# Mutating a minibinder against 5-hydroxyisourate hydrolase

The target was a bacterial 5-hydroxyisourate hydrolase.

Target sequence: MRNPILILLILFSTFIQAQEKYQLSSHILDISQGKPAPNVKIALSKQDKNQNWVLIDEKYTDNNGRIKDFLKEESNKNNNGVYKLTFYITPYFEKLKQKTFYPFIEVVFEIKDNQHYHIPITLSPYGYSTYRGN

Starting minibinder sequence: SPEERARARAYRRLYRSLRLLASGNYTPREARRAVRSLRDAARQGFPEAFPIVLAVLHLRLDPAKLREIFRVIEEVLTEDD

Co-folded model of the target and the binder:
């Protein structure tokens, strides 16, 4: 019985079937270093009907400074609403022995459709910019 | 001094990149090259390269062009070279 190949094919097919889609991504670009910013915590919050922030998720940027898996897409459900990303950049700059006057950076935005949203920031100790990317 | 000459070279690269990007008139290859020059300056110890250029670009370019340049920055700073 040739179980190893069949087992690999079954595991591969279940892995493909479990592939999840995410509607929101972020990216931190340290423009003062000319590099991405890895291992930075980003918190995602959604505004409720009382205009309070409810924490949805918290993740760390990968080696390329990215988070790709915010806001899981689910059938018959949309993620429309007002959201906030909180970038906890102080520990990152402390490891670089750099001072910043930003204790954290918040970016508020609205999701109004089923398109993908990419919200990166360009970061330095003294300034940042944000934009809707692709 | 060698340090002064290195700084002068970095500022000349910064100026060339700024002129091109602020013109709004460039090919995608030219934009990537300009952003790579800024990246290299930052990596070589000139952290002000991008902040200076971006401050001027915010004054000169409309939002669509700025978004285009930020996309190039994202691509260039994460490419494996």
């Amino acid at each position: 019985m040739r179980n190893p190949i069949l087992i690999l094919l079954i595991l591969f097919s279940t892995f493909i079937q479990a592939q999840e889609k995410y509607q929101l991504s972020s990216h931190i670009l340290d423009i003062s270093q000319g590099k991405p910013a890895p291992n930075v915590k980003i918190a995602l919050s959604k505004q409720d009907k009382n205009q309070n922030w409810v924490l949805i998720d918290e993740k760390y940027t990968d080696n390329n400074g990215r988070i790709k898996d915010f806001l899981k897409e689910e059938s018959n459900k949309n993620n429309n609403g007002v959201y906030k990303l909180t970038f906890y950049i102080t520990p990152y700059f402390e490891k670089l022995k750099q001072k910043t006057f930003y204790p954290f950076i918040e970016v508020v935005f609205e999701i109004k459709d089923n398109q993908h949203y990419h919200i990166p920031i360009t970061l330095s100790p003294y300034g940042y910019s944000t934009y809707r990317g692709n | 001094s060698p340090e002064e000459r290195a700084r002068a070279r970095a500022y000349r690269r910064l100026y060339r990149s700024l002129r091109l990007l602020a013109s709004g008139n460039y090919t995608p290859r030219e934009a990537r090259r300009a952003v790579r020059s800024l990246r290299d300056a930052a990596r070589q110890g000139f952290p002000e390269a991008f902040p200076i250029v971006l401050a001027v670009l915010h004054l000169r370019l409309d939002p669509a062009k700025l978004r285009e340049i930020f996309r190039v920055i994202e691509e260039v700073l994460t490419e494996d070279d």

All structures and effects on binding described here were computed by a prediction model, so they are plausible estimates and not measurements.

## Design 1: Phe50→Ala

Phe50→Ala was predicted to be harmful. In the starting design, the phenylalanine on binder helix 3 lay against Ile31 in a target loop, whereas alanine hardly reached it. Binder Ala42 gained a contact with target Gln33, but this apparently could not make up for uncovering a hydrophobic side chain. The starting design remained the running best.

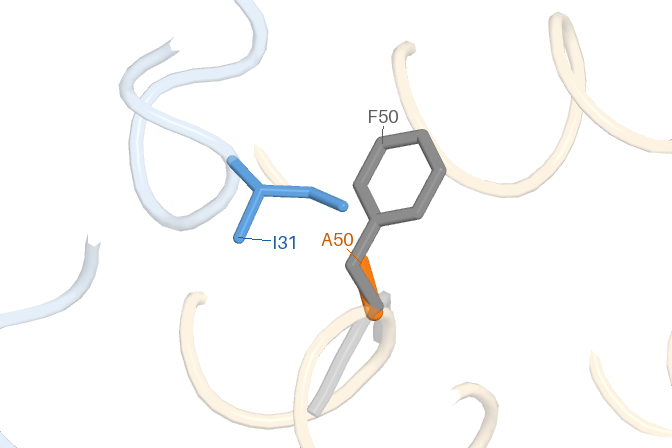
Phe50→Ala beside target Ile31, with the old side chain in gray, the new one in orange and the target in blue. The close-ups each come from a single predicted structure, whose polar contacts are dashed; the text follows the consensus of the predictions, so the two can differ.

## Design 2: Pro47→Phe

Pro47→Phe gave a poorer predicted binder and was not kept. Both residues, on helix 3, rested against target Ser32, so the contacts did not explain the decline. A small polar serine may simply have offered little to a large aromatic ring.

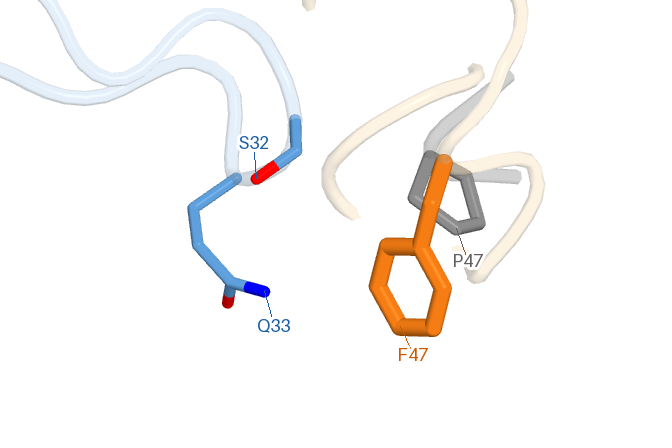
Pro47→Phe near target Ser32 and Gln33.

## Design 3: Ala42→Leu/Phe50→Met/Thr78→Gln

Ala42→Leu/Phe50→Met/Thr78→Gln came out far behind in the prediction, and the binder could not be placed reliably. Ala42, on helix 2, had skimmed target residues 31–34, where leucine may have lacked room. Methionine replaced the ring covering target Ile31, and glutamine replaced a helix 4 threonine that had touched target His27 and Pro36 and hydrogen-bonded to Arg66. Any of the three could have been responsible.

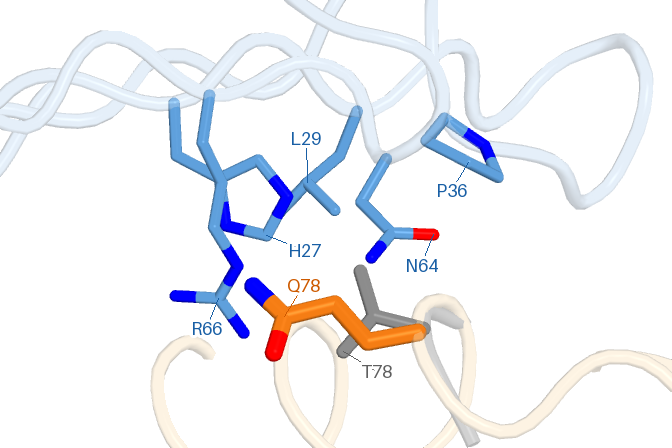
Thr78→Gln, overlaid on the earlier design's pose, near target His27, Pro36 and Arg66.

## Design 4: Pro51→Glu/Arg71→Glu/Thr78→Ser

With Pro51→Glu/Arg71→Glu/Thr78→Ser, the design was predicted to bind better and became the running best. On helix 3, Glu51 exchanged proline's contact with target Ile31 for a hydrogen bond to Ser124. On helix 4, Glu71 hydrogen-bonded to target Asn134, which arginine had only brushed. Ser78 gave up threonine's bond to target Arg66 and sat more loosely. Carboxylates are good acceptors for hydroxyl and amide hydrogens, so the new bonds plausibly helped, although no mutation was tested alone.

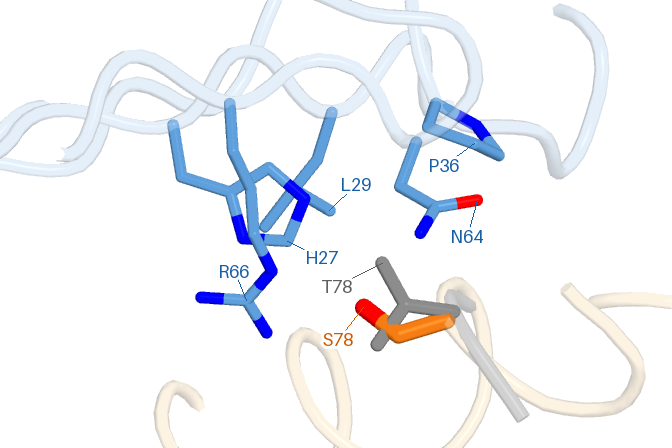
Thr78→Ser near target His27, Leu29, Pro36 and Arg66.

## Design 5: Arg39→Glu/Leu77→Val

Arg39→Glu/Leu77→Val was predicted to be very harmful. Leu77, on helix 4, had spanned target Leu29, Ile31, Gly34 and Lys35; the shorter valine reached only Leu29 and Lys35. Glu39, on helix 2, kept arginine's contact with target Gly34 but reversed the charge. Lost hydrophobic coverage and altered charge were both possible causes, and a new contact between binder Glu51 and target Tyr126 did not rescue the design.

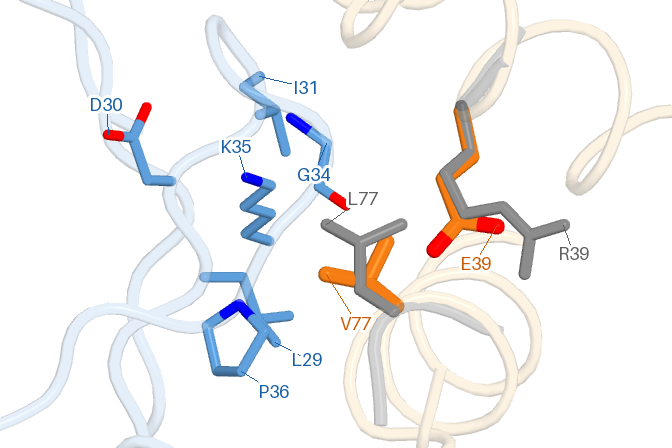
Leu77→Val and Arg39→Glu around target Leu29, Ile31, Gly34 and Lys35.

## Design 6: Pro47→Val

Pro47→Val was predicted to be harmless, but offered no advantage and was not adopted. Valine preserved the contact with target Ser32, and binder Arg43 settled against target Gly34. Unlike phenylalanine, valine is close to proline in size, which suggested that compactness mattered more here than the proline ring.

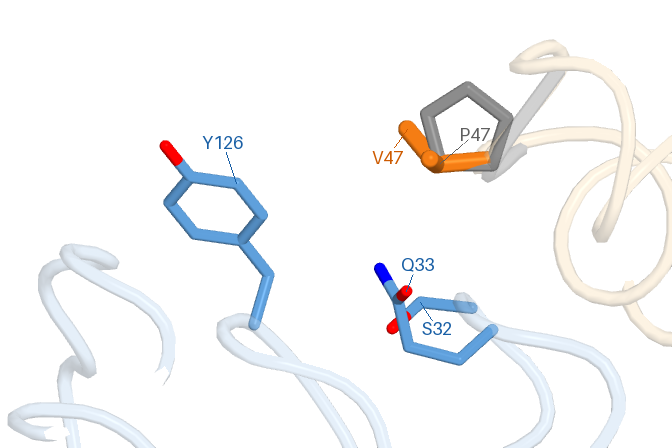
Pro47→Val near target Ser32, Gln33 and Tyr126.

## Design 7: Phe50→Asn/Glu74→Asp

Phe50→Asn/Glu74→Asp made a much poorer predicted binder, with no dependable binding geometry. In the running best, Glu74 on helix 4 hydrogen-bonded to target His27 and His118, lay against Leu29 and formed a salt bridge with Arg66. Aspartate has the same charge but is one methylene shorter, perhaps too short for that network. Asparagine also put a polar group where phenylalanine had covered target Ile31, so the two effects could not be separated.

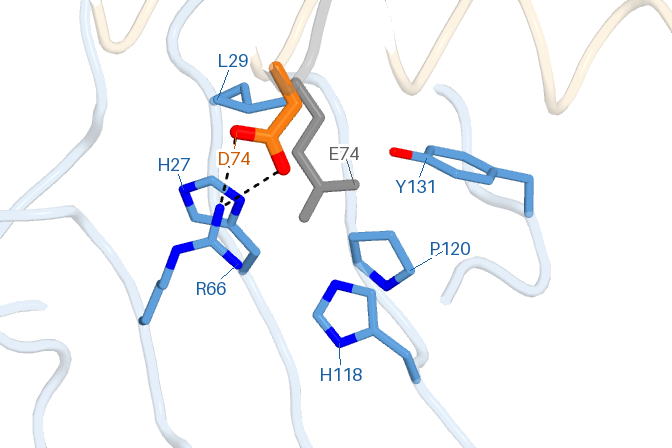
Glu74→Asp among target His27, Leu29, Arg66 and His118.

## Design 8: Arg39→Ser

Arg39→Ser came out behind in the prediction. Serine formed a hydrogen bond to the backbone of target Gly34, where arginine had made a packing contact. A new hydrogen bond was thus no guarantee of improvement: arginine's long side chain or positive charge may have been worth more, and it was retained.

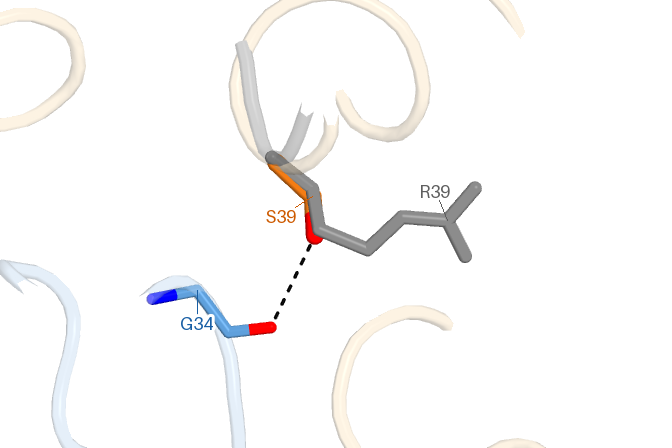
Arg39→Ser beside target Gly34.

## Design 9: Pro47→Arg/Leu54→Lys/Phe70→Ile

Pro47→Arg/Leu54→Lys/Phe70→Ile was predicted to bind far worse, and its position on the target was uncertain. Phe70, on helix 4, had lain against target Thr122, Ser129 and Tyr131, a strand surface that branched isoleucine might cover less well than a flat ring. On helix 3, lysine brought a charge near hydrophobic target Ile31, and arginine added bulk beside Ser32. All three were plausible liabilities.

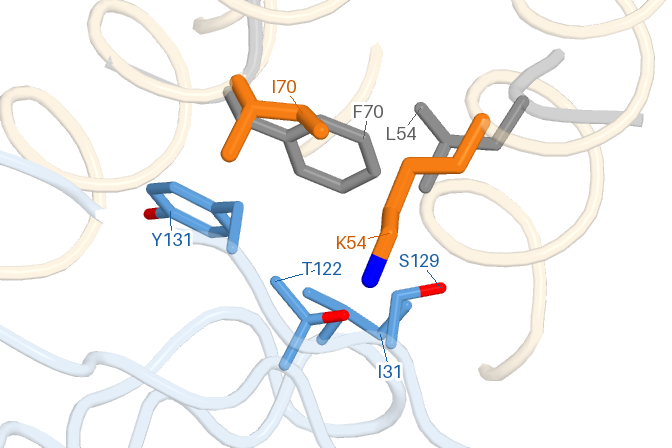
Phe70→Ile and Leu54→Lys, overlaid on the earlier design's pose, near target Ile31, Thr122, Ser129 and Tyr131.

## Design 10: Ala42→Gln/Arg67→Gln

Ala42→Gln/Arg67→Gln fell far behind the running best in the prediction. Gln42 hydrogen-bonded to the backbone of target Ile31 and touched Ser32, but binder Pro47 lost Ser32 and Leu77 lost Lys35, as though the larger residue had displaced its neighbors. On helix 4, Arg67 had bonded to target Asn134 and the backbone of Arg132 and Gly133. Glutamine kept only the bond to Arg132.

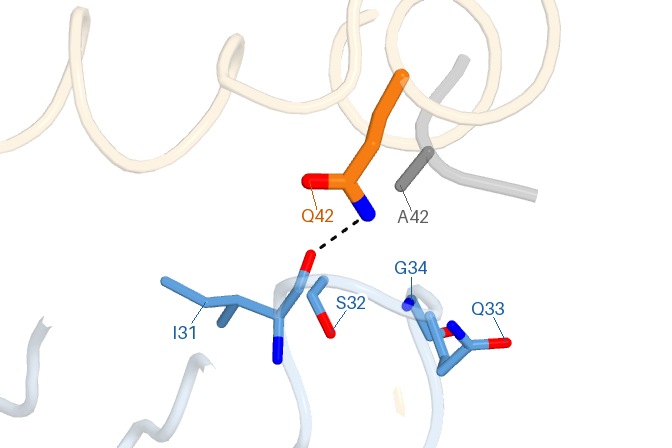
Ala42→Gln beside target Ile31, Ser32, Gln33 and Gly34.

## Design 11: Arg39→Thr/Ala42→Gln

Arg39→Thr/Ala42→Gln was likewise a far poorer predicted binder. Gln42 bonded to the backbone of target Ile31, Ser32 and Gly34, while Thr39 made no lasting contact. Binder Arg43 lost its hydrogen bond to Gly34, Pro47 again left Ser32, and Leu77 left Ile31. Both designs containing Gln42 therefore gained bonds while losing surrounding contacts. This suggested crowding, although each carried a second mutation.

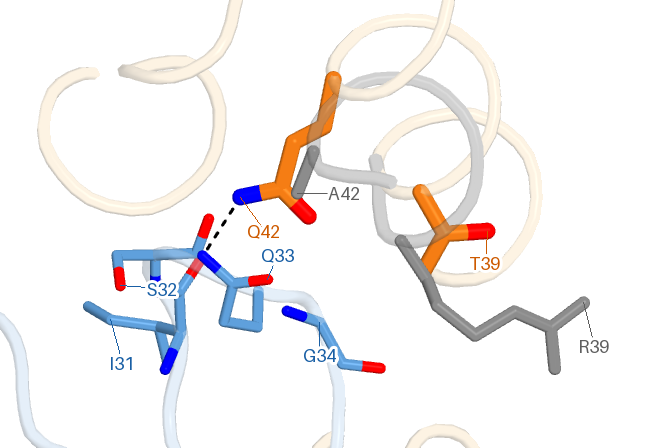
Ala42→Gln and Arg39→Thr along target residues Ile31 to Gly34.

## Design 12: Ile52→Lys/Phe70→His

Ile52→Lys/Phe70→His was predicted to be helpful, and both mutations entered the running best. Histidine kept a flat ring against target Thr122 and Tyr131 and added a hydrogen bond to Thr122, a sensible match for a hydroxyl-rich surface. Binder His58 gained a bond to target Ser129, while Glu51's bond to Ser124 became a simple contact. Position 52, on helix 3, had no lasting target contact with either residue. His70 was the more obvious explanation, but an indirect effect of Lys52 remained possible.

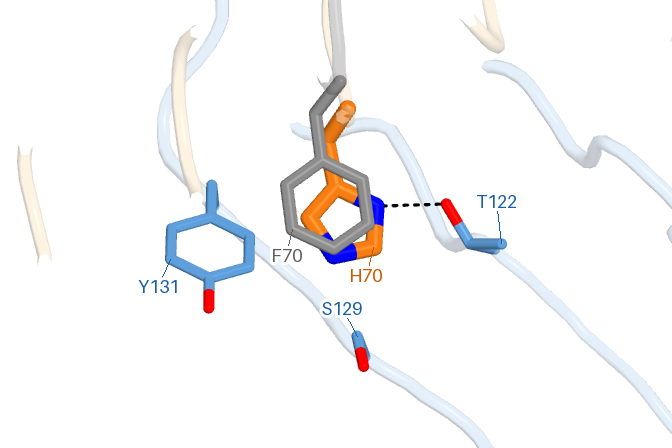
Phe70→His against target Thr122, Ser129 and Tyr131.

## Design 13: Pro47→Gly

Pro47→Gly left predicted binding about the same, and the running best stood. Glycine only grazed target Ile31 and Ser32. Binder Arg43 gained a contact with target Lys35 and Glu74 a bond to Tyr131, while the binder's links to Ser129 and Asn64, and Arg67's bond to Asn134, were lost. Proline's contact with Ser32 appeared dispensable.

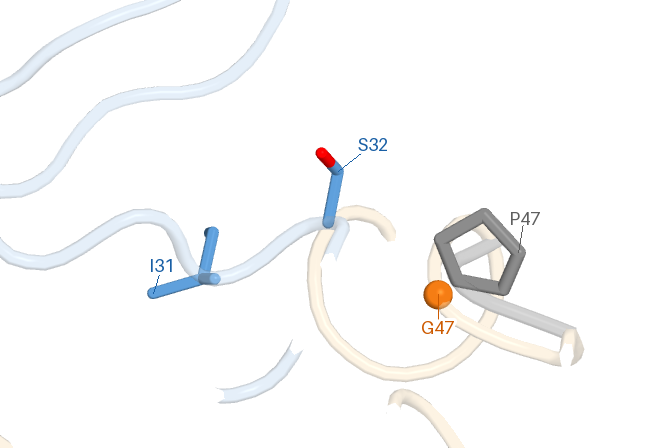
Pro47→Gly near target Ile31 and Ser32.

## Design 14: Arg43→Tyr/Leu54→Thr/Leu77→Tyr

Arg43→Tyr/Leu54→Thr/Leu77→Tyr was predicted to bind much worse, and no trustworthy arrangement of the complex emerged. Arg43, on helix 2, had hydrogen-bonded to the backbone of target Gly34, and both leucines had touched target Ile31. Threonine offered less hydrophobic surface, and tyrosine may have been too large for the space between target Leu29 and Lys35. The individual costs were unknown.

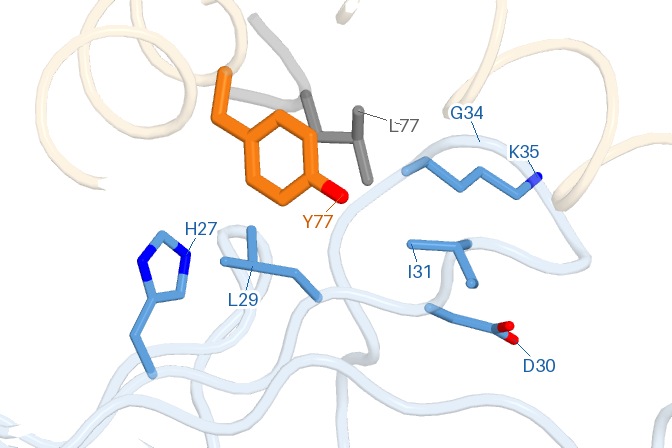
Leu77→Tyr, overlaid on the earlier design's pose, near target Leu29, Ile31, Gly34 and Lys35.

## Design 15: Leu14→Ala

Leu14→Ala came out ahead in the prediction and was carried forward. Neither residue, on helix 1, had a lasting contact with the target, and the only interface change was the loss of binder Arg67's bond to target Asn134. The contacts did not explain the gain. Alanine favors helices, so an effect on the binder's own fold was conceivable.

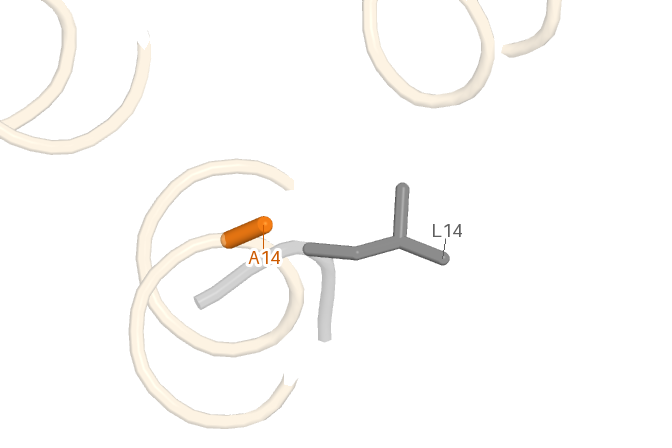
Leu14→Ala, with no target residue close enough to be drawn.

## Design 16: Arg39→Met/Ile73→Asn

For Arg39→Met/Ile73→Asn, predicted binding was far worse, and the binder had no well-defined placement. Methionine retained much of arginine's length beside target Gly34 but removed its charge. Ile73, on helix 4, had only brushed target Ile31 and Thr122, yet a polar asparagine could have disturbed the neighboring hydrophobic packing. Either mutation might have caused the decline.

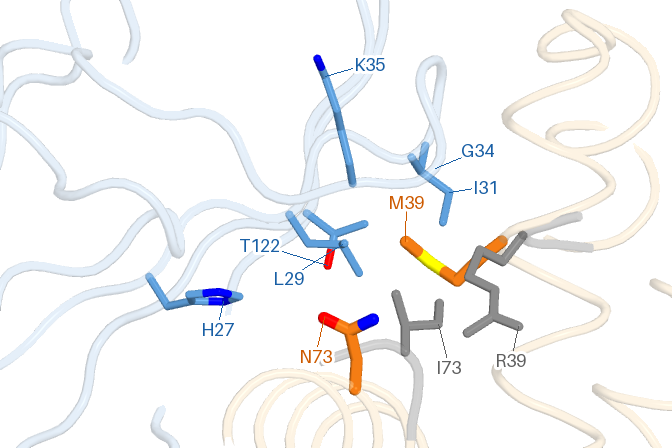
Arg39→Met and Ile73→Asn near target Ile31, Gly34 and Thr122.

## Design 17: Pro47→Gly/Asp81→Tyr

Pro47→Gly/Asp81→Tyr produced a better predicted binder, which became the running best. At the binder's C terminus, aspartate had touched only target Asn64; tyrosine also reached Lys35 and Pro36. Aromatic rings pack well against proline and the aliphatic part of lysine. Gly47 again loosened the contact with target Ser32, while binder Ala42 and Arg43 gained contacts with Gln33 and Gly34. Because glycine alone had been neutral in an earlier background, Tyr81 probably supplied the gain.

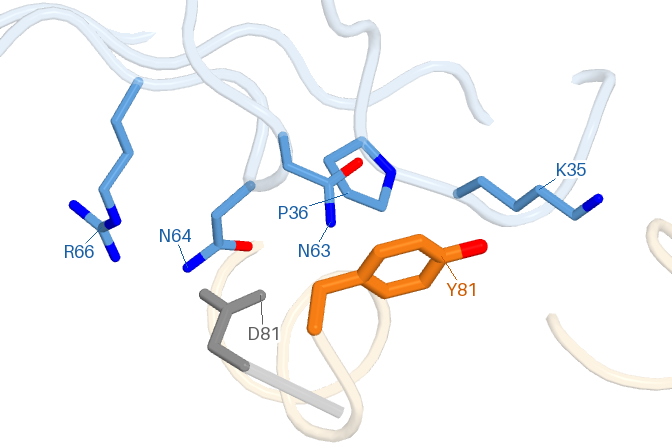
Asp81→Tyr beside target Lys35, Pro36 and Asn64.

## Design 18: His70→Val/Ser78→Leu

His70→Val/Ser78→Leu was predicted to be very harmful and was discarded. Valine still touched target Tyr131 but lost the hydrogen bonds to it and to Thr122. Leu78 pressed against target His27, Pro36 and Asn64, and binder Leu54 reached Thr122. However, binder Glu74 lost its salt bridge with Arg66, Leu77 lost Ile31, and Tyr81 lost Asn64. Removal of the ring, crowding by leucine, or both may have unsettled helix 4.

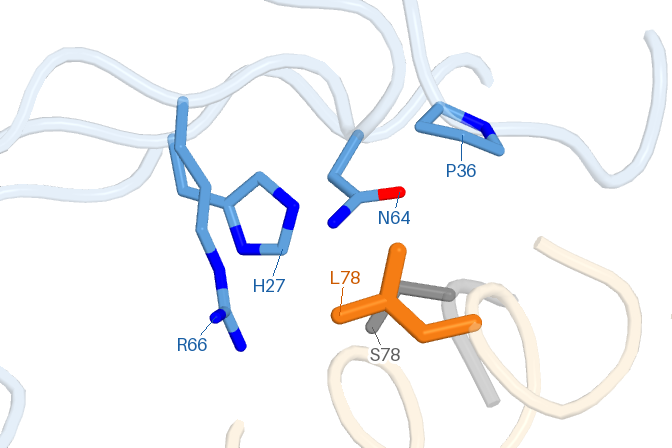
Ser78→Leu among target His27, Pro36, Asn64 and Arg66.

## What the predictions favored

Design 17 was the best overall, with a confidently modelled interface and far better predicted binding than the start. It carried Leu14→Ala/Pro47→Gly/Pro51→Glu/Ile52→Lys/Phe70→His/Arg71→Glu/Thr78→Ser/Asp81→Tyr.

Its sequence: SPEERARARAYRRAYRSLRLLASGNYTPREARRAVRSLRDAARQGFGEAFEKVLAVLHLRLDPAKLREIHEVIEEVLSEDY

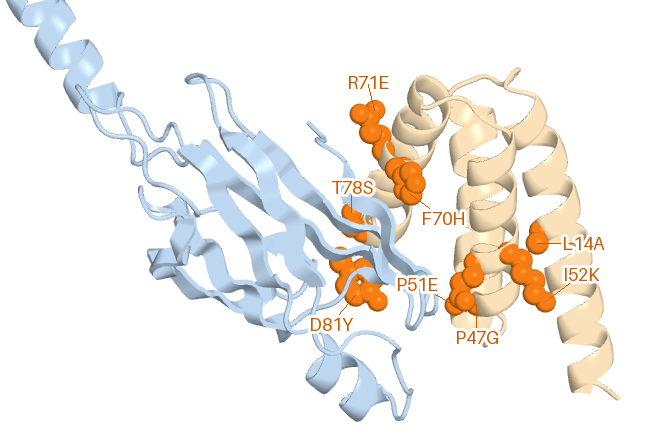
The final complex, with the target in pale blue, the binder in pale orange and side chains that differ from the start as orange spheres.

The predictions favored hydrophobic cover for target Ile31 and Leu29, supplied by binder Phe50, Leu54 and Leu77. Beside this patch, they favored the long acidic Glu74 reaching target His27, His118 and Arg66, and a ring at binder position 70, with histidine able to bond to target Thr122. Binder Arg39 and Arg43 lay along target Gly34. At the margins, the preferred design used Glu51 near target Ser124, His58 at Ser129, Arg67 at the Arg132 backbone, Glu71 at Asn134, and aromatic Tyr81 over Lys35 and Pro36.

The predictions argued against bulk at binder positions 42, 47 and 78, against shorter or more polar replacements around target Ile31, and against shortening Glu74 or replacing Arg39. Of these warnings, only those for positions 39, 47 and 50 rested on single mutations. In the modelled complexes, an added hydrogen bond or contact was seldom worth the loss of the interactions around it.